Biochemist: The target is a paired amphipathic helix repeat-containing protein from Arabidopsis.

Target sequence: MEPTPDEIDVQMSLRHGGKTTSDALAYIWQVKDTFRDQRENYDMFRMLMFNFKAKRIDQSTLYARLKKLFKEHKNLIIGFNTFLPLGDKIILDGDVEASTSSTARDY

Starting antibody Fv, numbered sequentially along each chain: VH: EVQLVESGGGLVQPGGSLRLSCAASGYNIDDFWTNWVRQAPGKGLEWVGRISLWFDYIQYSGKFKGRFTISADTSKNTAYLQMNSLRAEDTAVYYCARLNSTYGRTFDVWGQGTLVTVSS VL: DIQMTQSPSSLSASVGDRVTITCRSSQSLLDEDGDNYLEWYQQKPGKAPKLLIYKASSLQSGVPSRFSGSGSGTDFTLTISSLQPEDFATYYCFQGKNWTGTFGQGTKVEIK

Folding the sequences together gives this model.
């Protein structure tokens, strides 16, 4: 299955940290499929990735807007995090305590 | 154990050049932004700039753009600050620091600093 | 560029005193998620800075609870509720919004 030109551009943005072409394309298809009935949301995702690659938006802006775009689809944030460095993951509101947790917890 | 160690400071004449190193251990510099911060004797802290190899991004404070160049080498797990056309006001202790977004966007690890003295 | 102004530049206090340091930014440090990109650092002579507070009000692990931060947008405060001998140091606020960084000029806390 051959990627389209716009998929290639997003794929190139995700080809870092040891991820393969196959990894990036699979994620892009997942986003596209998730928004198959909401094309404007997939177009927004592409625009964010293009603007980040072009250095028109910074990392904190990208993360905030991806969190808003994927609000109803938190699996897409989890998947996007696999393409991010260890020290710079997108933190989901419900996961803040988990990502900052110590070894001791009260239950 | 996570550590940063700066080196390469010393005495240099005005107009000279110097390259500082920031060697990281206990983690991969590709996973975190590396920042340079300086402090002139008796003065406050001053952010110089930062680099991410992961994002292919280098940012400078406007004050230092053009004279200072930040780079890094993943194979040596080391970041660098190249300083050119040095002036007396560049005399400072130079720190490197790791930016971590896990606990907010904070400088969670600092080196001990290396002194640069620009004097005739 | 975001300018950061700390007040006061220095202060003298006794052990047990409540100490308040302020920091004002030229632009709002509140991001689209509602987080303030404002930190407080402590520095002792000859040592690298140490993080105390992040996101304006969150206490870093291992920092004593007598330290607290407050404020939002452009106006921020670091409070030490009961000053201890080890708290005599210089304190800096720092903004990291939009991947640029600026320190305040510092506040030196001296023994009275």
């Amino acid at each position: 299955m051959e990627p389209t030109p716009d998929e290639i551009d997003v794929q190139m943005s995700l080809r870092h940290g040891g991820k393969t072409t196959s990894d990036a394309l699979a994620y892009i298809w997942q986003v596209k499929d998730t928004f198959r009935d909401q094309r404007e949301n997939y177009d927004m995702f592409r625009m964010l990735m293009f603007n980040f690659k072009a250095k028109r938006i910074d990392q904190s802006t990208l993360y905030a807007r991806l969190k808003k775009l994927f609000k109803e689809h938190k699996n897409l944030i989890i998947g996007f995090n696999t393409f991010l460095p260890l020290g710079d993951k997108i933190i989901l509101d419900g996961d803040v305590e988990a990502s900052t947790s110590s070894t001791a917890r009260d239950y | 154990e996570v550590q940063l160690v700066e080196s390469g400071g010393g005495l240099v004449q005005p107009g000279g050049s110097l390259r500082l190193s920031c060697a990281a251990s206990g983690y991969n510099i590709d996973d975190f932004w590396t920042n340079w911060v300086r402090q002139a004797p008796g003065k406050g802290l001053e952010w110089v700039g930062r680099i991410s190899l992961w994002f292919d991004y280098i940012q400078y404070s406007g004050k230092f753009k053009g004279r200072f160049t930040i780079s890094a080498d993943t194979s040596k797990n080391t970041a660098y600050l190249q300083m050119n056309s040095l002036r007396a006001e560049d005399t400072a202790v130079y720190y490197c620091a790791r930016l971590n977004s896990t606990y907010g966007r904070t400088f969670d690890v600092w080196g001990q600093g290396t002194l640069v003295t620009v004097s005739s | 560029d975001i300018q950061m102004t700390q007040s006061p530049s220095s202060l003298s206090a006794s052990v047990g005193d409540r100490v308040t340091i302020t920091c004002r930014s030229s632009q709002s440090l509140l991001d689209e998620d509602g987080d303030n990109y404002l930190e407080w650092y402590q520095q002792k002579p000859g040592k690298a800075p140490k993080l105390l507070i992040y996101k304006a009000s969150s206490l870093q692990s291992g920092v004593p609870s007598r330290f607290s931060g407050s404020g939002s947008g452009t106006d921020f405060t670091l409070t030490i509720s009961s000053l201890q001998p080890e708290d005599f140091a210089t304190y800096y606020c720092f903004q990291g919004k939009n991947w640029t960084g600026t320190f305040g000029q510092g506040t030196k806390v001296e023994i009275k």

Structural biologist: All the structures and binding effects we discuss are predicted by computation, not measured.

Biochemist: The first candidate combines H:Phe55 to His, in CDR-H2, with L:Asn98 to Ser, in CDR-L3. What do the original residues touch?

Structural biologist: The starting antibody has no reliable placement on the target, so I can't say. Computed binding goes down with the pair. The placement stays uncertain, and neither substitution can be blamed individually.

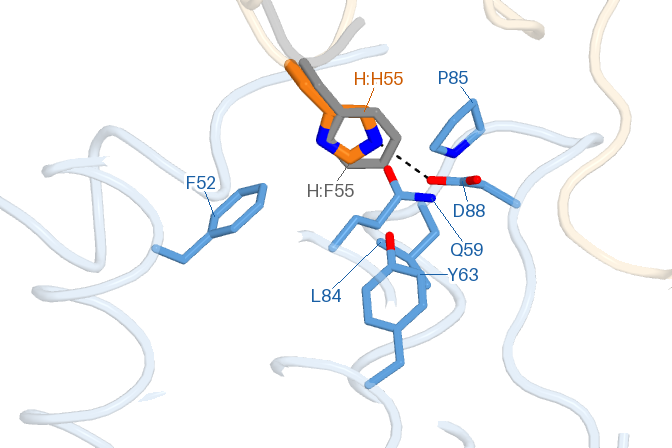
H:Phe55 to His near target Phe52, Gln59, Tyr63, Leu84, Pro85 and Asp88, with the old side chain gray, the new one orange and target residues blue. The close-ups each come from a single predicted structure, whose polar contacts are dashed; the text follows the consensus of the predictions, so the two can differ.

Biochemist: What about H:Asp31 to Met, in CDR-H1?

Structural biologist: The aspartate has no known partners, and replacing it is expected to hurt. A short, charged side chain becomes a long, nonpolar one, but there is still no dependable interface to explain the result.

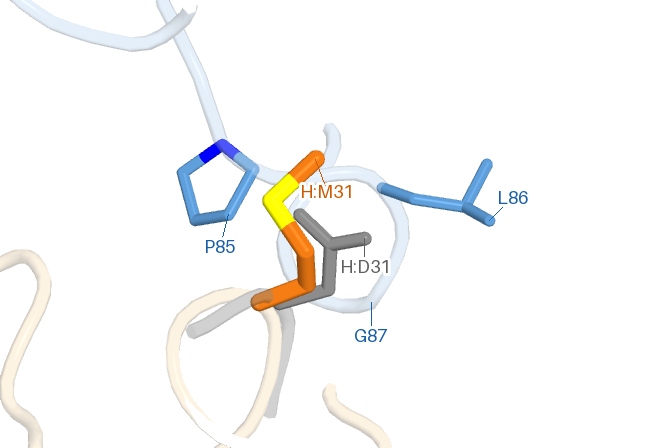
H:Asp31 to Met beside target Pro85, Leu86 and Gly87.

Biochemist: And H:Phe55 to Ser, by itself?

Structural biologist: Starting from the same unplaced phenylalanine, this gives a predicted loss. No contacts can be assigned to serine either, though the bulk of the ring may matter.

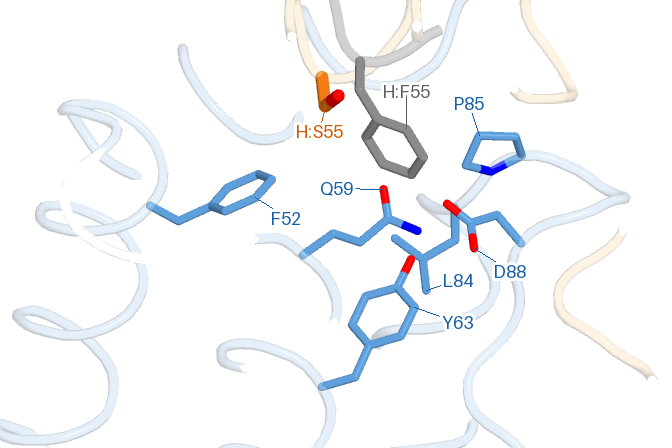
H:Phe55 to Ser, with target Phe52, Gln59, Tyr63, Leu84, Pro85 and Asp88.

Biochemist: How does H:Phe55 to Met compare with the parent sequence?

Structural biologist: Predicted affinity decreases, and the complex remains poorly defined. Methionine is hydrophobic but flexible, so I tentatively infer that this position needs phenylalanine's shape as well as its nonpolar character.

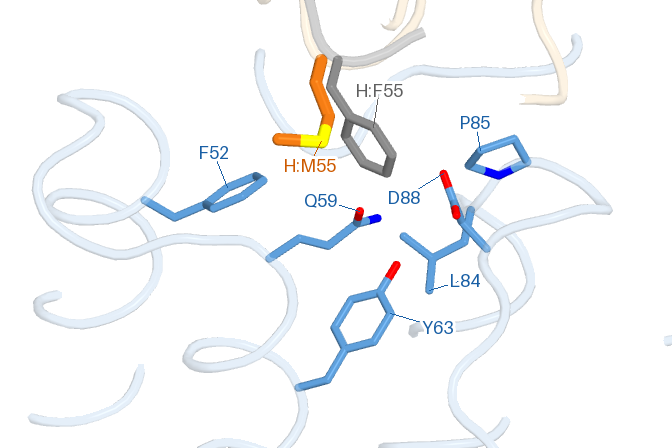
H:Phe55 to Met among target Phe52, Gln59, Tyr63, Leu84, Pro85 and Asp88.

Biochemist: Next is H:Leu53 to Glu, also in CDR-H2.

Structural biologist: I can't assign contacts to the leucine. Computed binding is essentially unchanged, and the added charge brings no clearer placement. The parent sequence stays.

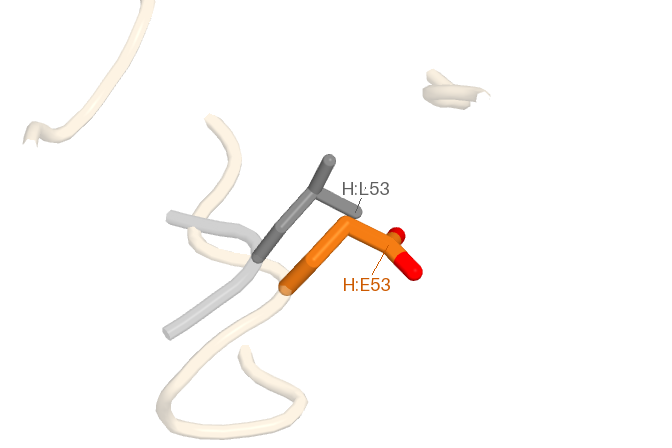
H:Leu53 to Glu, with no target residue near enough to draw.

Biochemist: What happens with H:Phe32 to Asn, in CDR-H1, plus H:Phe55 to Tyr?

Structural biologist: Neither phenylalanine has established partners, and the combination is expected to hurt. Both positions become more polar, but their effects can't be separated, and no trustworthy interface emerges.

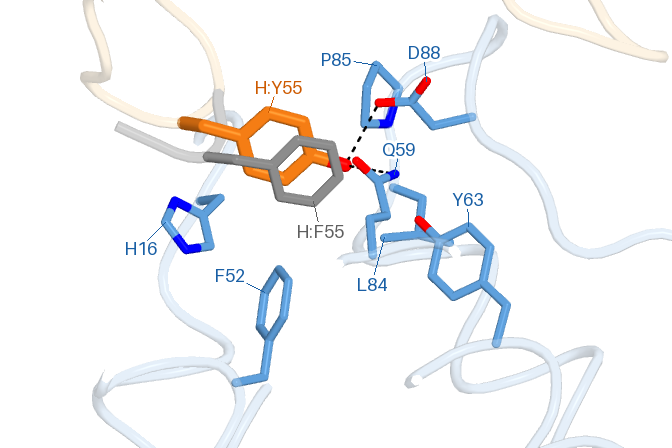
H:Phe55 to Tyr near target His16, Phe52, Gln59, Tyr63, Leu84, Pro85 and Asp88.

Biochemist: Suppose we pair H:Asp31 to Leu with H:Phe32 to Leu.

Structural biologist: The original contacts are again unknown. The result is a predicted loss, which the still uncertain structure doesn't explain. We keep the starting sequence.

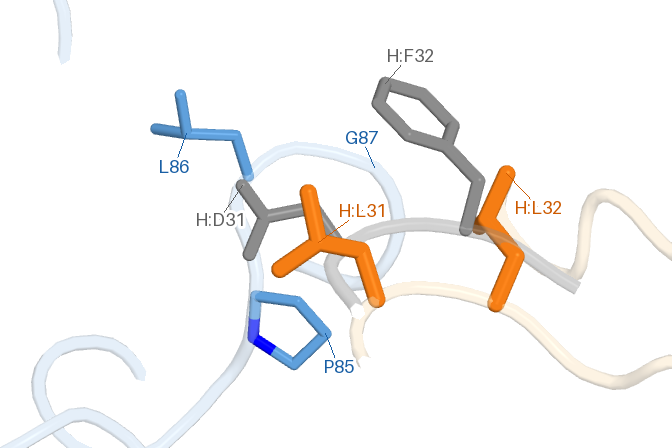
H:Asp31 to Leu and H:Phe32 to Leu beside target Pro85, Leu86 and Gly87.

Biochemist: What does H:Tyr57 to Phe do in CDR-H2?

Structural biologist: The tyrosine has no dependable contacts. With its hydroxyl removed, computed binding goes up, and this becomes the parent sequence. The antibody now has a credible position, with H:Phe57 resting against target Phe52 and Lys55. A nonpolar ring probably suits that aromatic neighbor and the hydrocarbon part of the lysine, where a hydroxyl might be costly to bury.

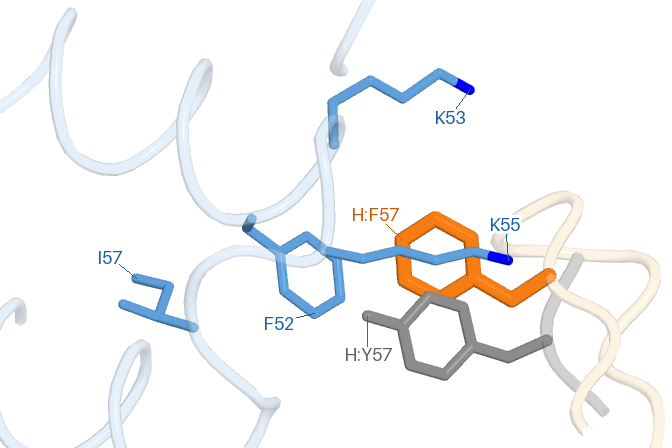
H:Tyr57 to Phe near target Phe52, Lys53, Lys55 and Ile57.

Biochemist: At the same position, what about H:Phe57 to Trp?

Structural biologist: We start from the ring on target Phe52 and Lys55. Predicted affinity increases, so tryptophan is carried forward. It keeps those partners and reaches target Asp58, suggesting that the broader ring covers this patch better. The H:Asp56 backbone also gains a hydrogen bond to target Lys55, and L:Trp99 meets target Arg56, while H:Thr102 loses touch with target Ile91.

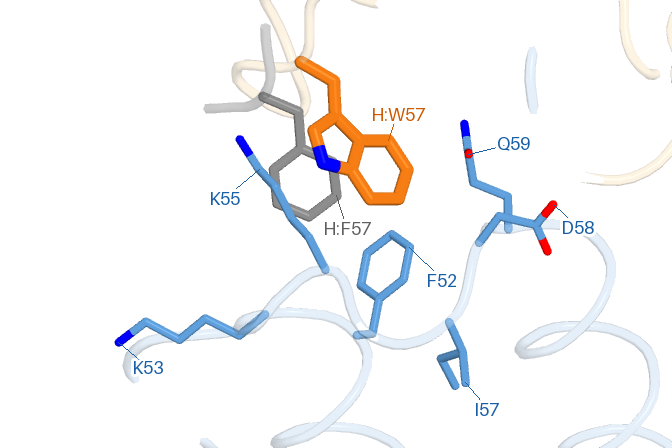
H:Phe57 to Trp with target Phe52, Lys53, Lys55, Ile57, Asp58 and Gln59.

Biochemist: Now H:Trp54 to Tyr, in the same loop. What surrounds that tryptophan?

Structural biologist: It lies against target His16, Gly17, Phe83, Leu84 and Pro85. Its backbone hydrogen-bonds to target His16, and its side chain to the backbone of target Phe83. The substitution brings a large predicted loss, and the antibody's placement becomes unreliable. Tyrosine probably can't reproduce the indole's combination of broad surface and precisely placed NH.

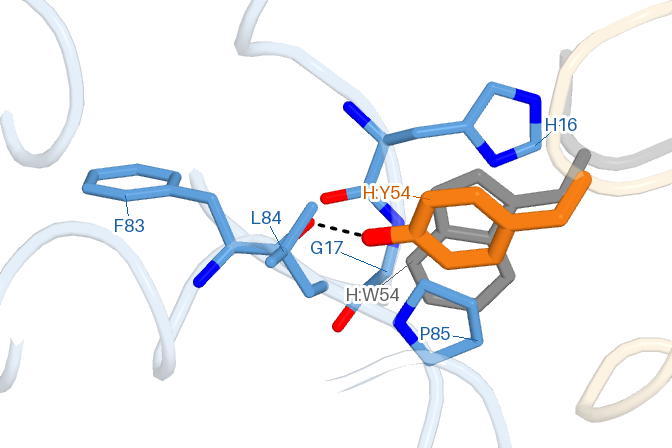
H:Trp54 to Tyr among target His16, Gly17, Phe83, Leu84 and Pro85.

Biochemist: And H:Trp54 to Met?

Structural biologist: This replaces the same indole, between the target's His16 and Phe83 loops. Computed binding goes down sharply, again leaving no convincing complex. Methionine has neither a flat ring nor a side-chain donor, so hydrophobicity alone appears insufficient.

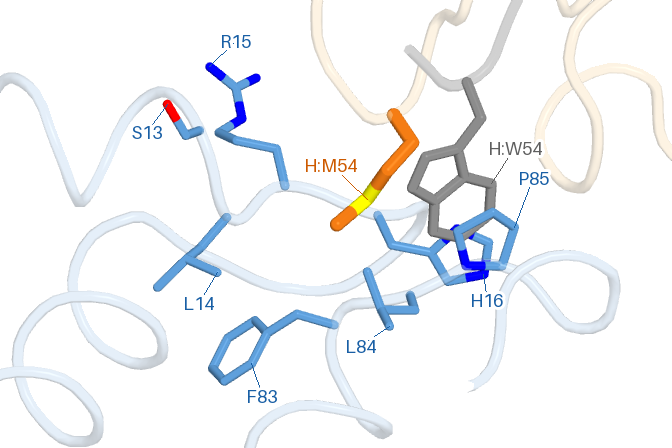
H:Trp54 to Met near target Ser13, Leu14, Arg15, His16, Phe83, Leu84 and Pro85.

Biochemist: Over in CDR-L3, we have L:Trp99 to Phe.

Structural biologist: That tryptophan runs along target Lys55, Arg56, Ile57 and Asp58. The substitution is expected to help, and it joins the parent sequence. Phenylalanine touches just target Ile57 and Asp58 in this candidate. A smaller ring may fit more comfortably, but the contacts alone don't explain the gain.

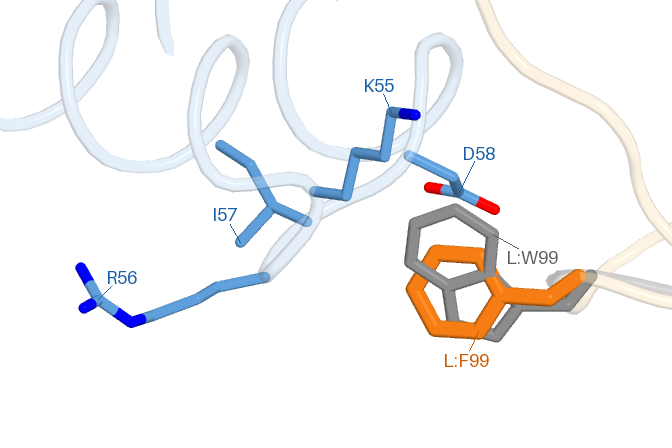
L:Trp99 to Phe alongside target Lys55, Arg56, Ile57 and Asp58.

Biochemist: How does H:Ser101 to Arg fare in CDR-H3?

Structural biologist: The serine makes a backbone-to-backbone hydrogen bond with target Gly87 and touches target Asp88. Predicted affinity holds about level, so the parent sequence stays. Arginine keeps both interactions without forming a salt bridge to the aspartate. H:Thr102 gains hydrogen bonds to the backbone of target Gly87, Asp88 and Lys89, yet these bring no net predicted benefit.

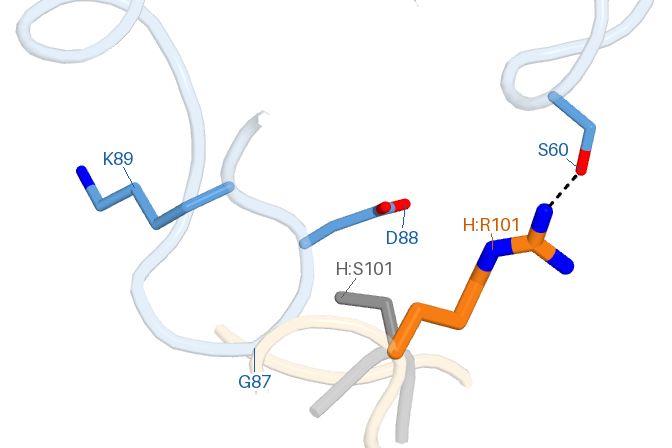
H:Ser101 to Arg near target Ser60, Gly87, Asp88 and Lys89.

Biochemist: Back in CDR-H1, what about H:Phe32 to Tyr?

Structural biologist: The phenylalanine leans on target Gly87. Computed binding hardly moves, and we keep the parent sequence. Tyrosine makes the same contact, so the ring probably does the work while the hydroxyl adds little.

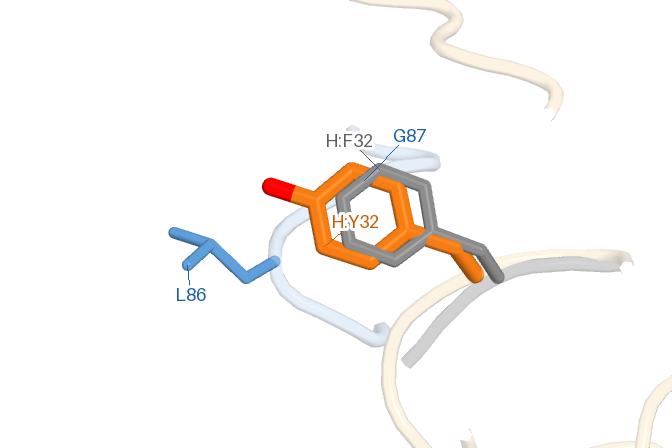
H:Phe32 to Tyr beside target Leu86 and Gly87.

Biochemist: And L:Ser58 to Thr, in CDR-L2?

Structural biologist: The serine has no persistent contact with the target. There is no appreciable predicted change, and the substitution isn't kept. Threonine also stays out of contact, so its extra methyl presumably has nothing to engage.

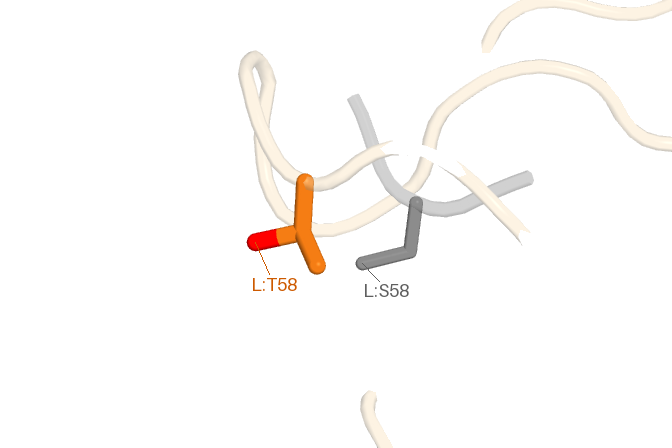
L:Ser58 to Thr, with no target residue within drawing range.

Biochemist: The next candidate combines H:Ser101 to Asn with L:Lys97 to Ser, in CDR-L3.

Structural biologist: H:Ser101 has its backbone bond to target Gly87 and its contact with target Asp88, while L:Lys97 only grazes target Asp58. Together they give a predicted gain, and both enter the parent sequence.

H:Asn101 keeps the serine's interactions and adds a hydrogen bond to the backbone of target Lys89. The L:Ser97 backbone bonds to target Ser60. Elsewhere, H:Trp33 gains a hydrogen bond to target Asp88, and L:Tyr37 loses contact with target Ser60. The amide may offer useful reach, and shortening the lysine may let its loop settle, but I can't divide the credit.

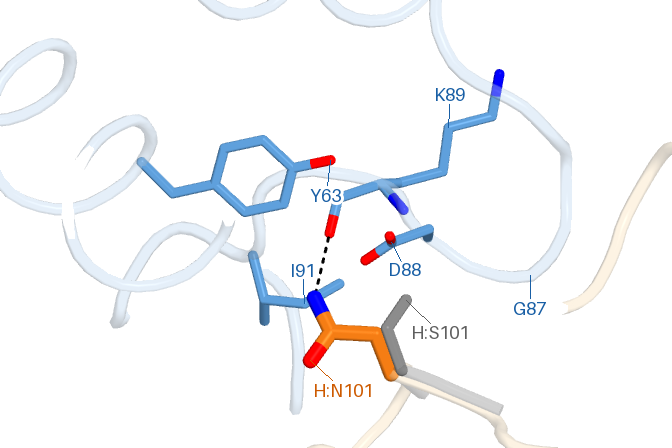
H:Ser101 to Asn with target Tyr63, Gly87, Asp88, Lys89 and Ile91.

Biochemist: What about H:Asp31 to Ser together with H:Trp54 to Phe?

Structural biologist: H:Asp31 touches target Leu86 and bonds backbone to backbone with target Gly87. H:Trp54 still spans the target's His16 and Phe83 loops. Predicted affinity decreases, so neither is kept.

H:Ser31 retains the backbone bond but loses target Leu86. H:Phe54 keeps its backbone bond to target His16 and its contacts with target His16, Leu84 and Pro85. It gives up target Gly17 and Phe83, including the hydrogen bond that a phenyl ring cannot donate. That fits a preference for the indole, though either substitution could contribute.

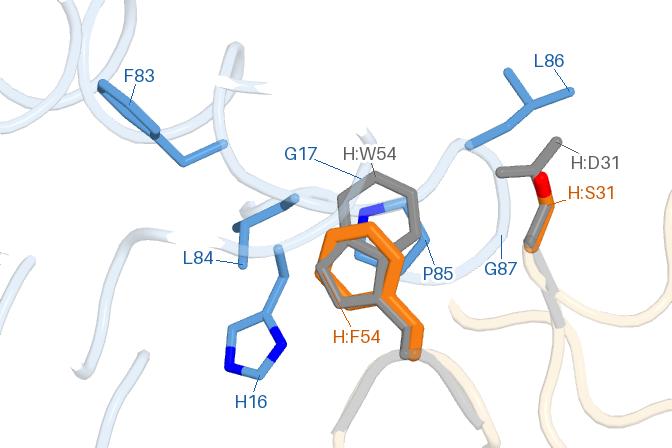
H:Trp54 to Phe and H:Asp31 to Ser near target His16, Gly17, Phe83, Leu84, Pro85, Leu86 and Gly87.

Biochemist: And H:Phe32 to Met?

Structural biologist: In the current parent sequence, the ring covers target Leu86 as well as Gly87. Computed binding goes down, and phenylalanine stays. Methionine reaches only the glycine. H:Arg105 gains a hydrogen bond to target Gln59, but H:Trp33 loses its contact with that residue, and H:Phe55 parts from target Asp88. Since tyrosine is tolerated, I infer that a rigid aromatic ring helps seat this region.

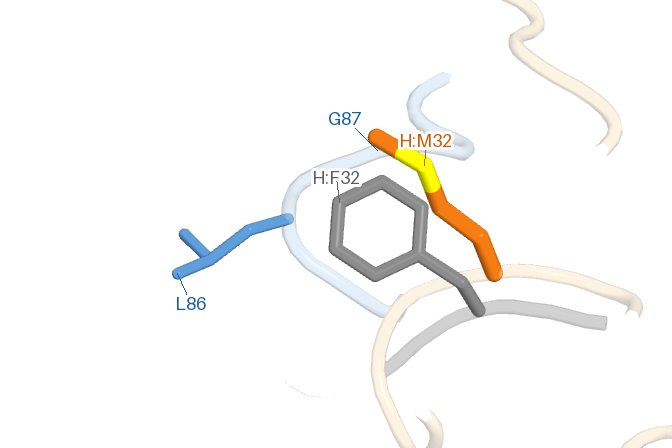
H:Phe32 to Met next to target Leu86 and Gly87.

Biochemist: Which sequence comes out best overall?

Structural biologist: The one carrying H:Tyr57 to Trp, H:Ser101 to Asn, L:Lys97 to Ser and L:Trp99 to Phe. Its predicted binding is far better than at the start, and its interface is modelled with confidence.

Final sequence: VH: EVQLVESGGGLVQPGGSLRLSCAASGYNIDDFWTNWVRQAPGKGLEWVGRISLWFDWIQYSGKFKGRFTISADTSKNTAYLQMNSLRAEDTAVYYCARLNNTYGRTFDVWGQGTLVTVSS VL: DIQMTQSPSSLSASVGDRVTITCRSSQSLLDEDGDNYLEWYQQKPGKAPKLLIYKASSLQSGVPSRFSGSGSGTDFTLTISSLQPEDFATYYCFQGSNFTGTFGQGTKVEIK

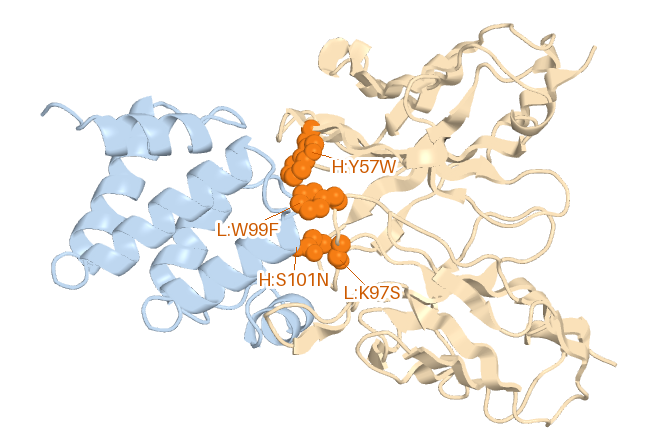
The whole final complex, with the target pale blue, the binder pale orange and side chains that differ from the start as orange spheres.

Biochemist: So what does this target want from a binder?

Structural biologist: The predictions favor an aromatic CDR-H2. H:Trp54 has the strongest support, covering the target's His16 and Phe83 loops and bonding to the backbone of target Phe83. H:Phe55 lies against target Phe52, Gln59, Leu84, Pro85 and Asp88, and every candidate replacing it is a predicted loss. Against target Phe52, Lys55 and Asp58, H:Trp57 is preferred to phenylalanine, and phenylalanine to tyrosine. Larger isn't always better, though: L:Phe99 is favored over tryptophan, and in the final model it touches target Arg56, Ile57 and Asp58, with a backbone bond to the last.

Along the target loop from Leu86 to Lys89, the predictions favor keeping H:Asp31, an aromatic ring at H:32, and backbone hydrogen bonds to target Gly87. The compact polar residues H:Asn101 and L:Ser97 are supported as a pair.

The final model also has a hydrogen bond from H:Trp33 to target Asp88, and salt bridges from H:Arg105 to target Asp88, L:Glu32 to target Arg65, and L:Asp33 to target Lys67. No candidate tests those binder positions.

By these predictions, avoid replacing H:Trp54 or H:Phe55, putting methionine at H:31 or H:32, or assuming that extra contacts alone will improve a design.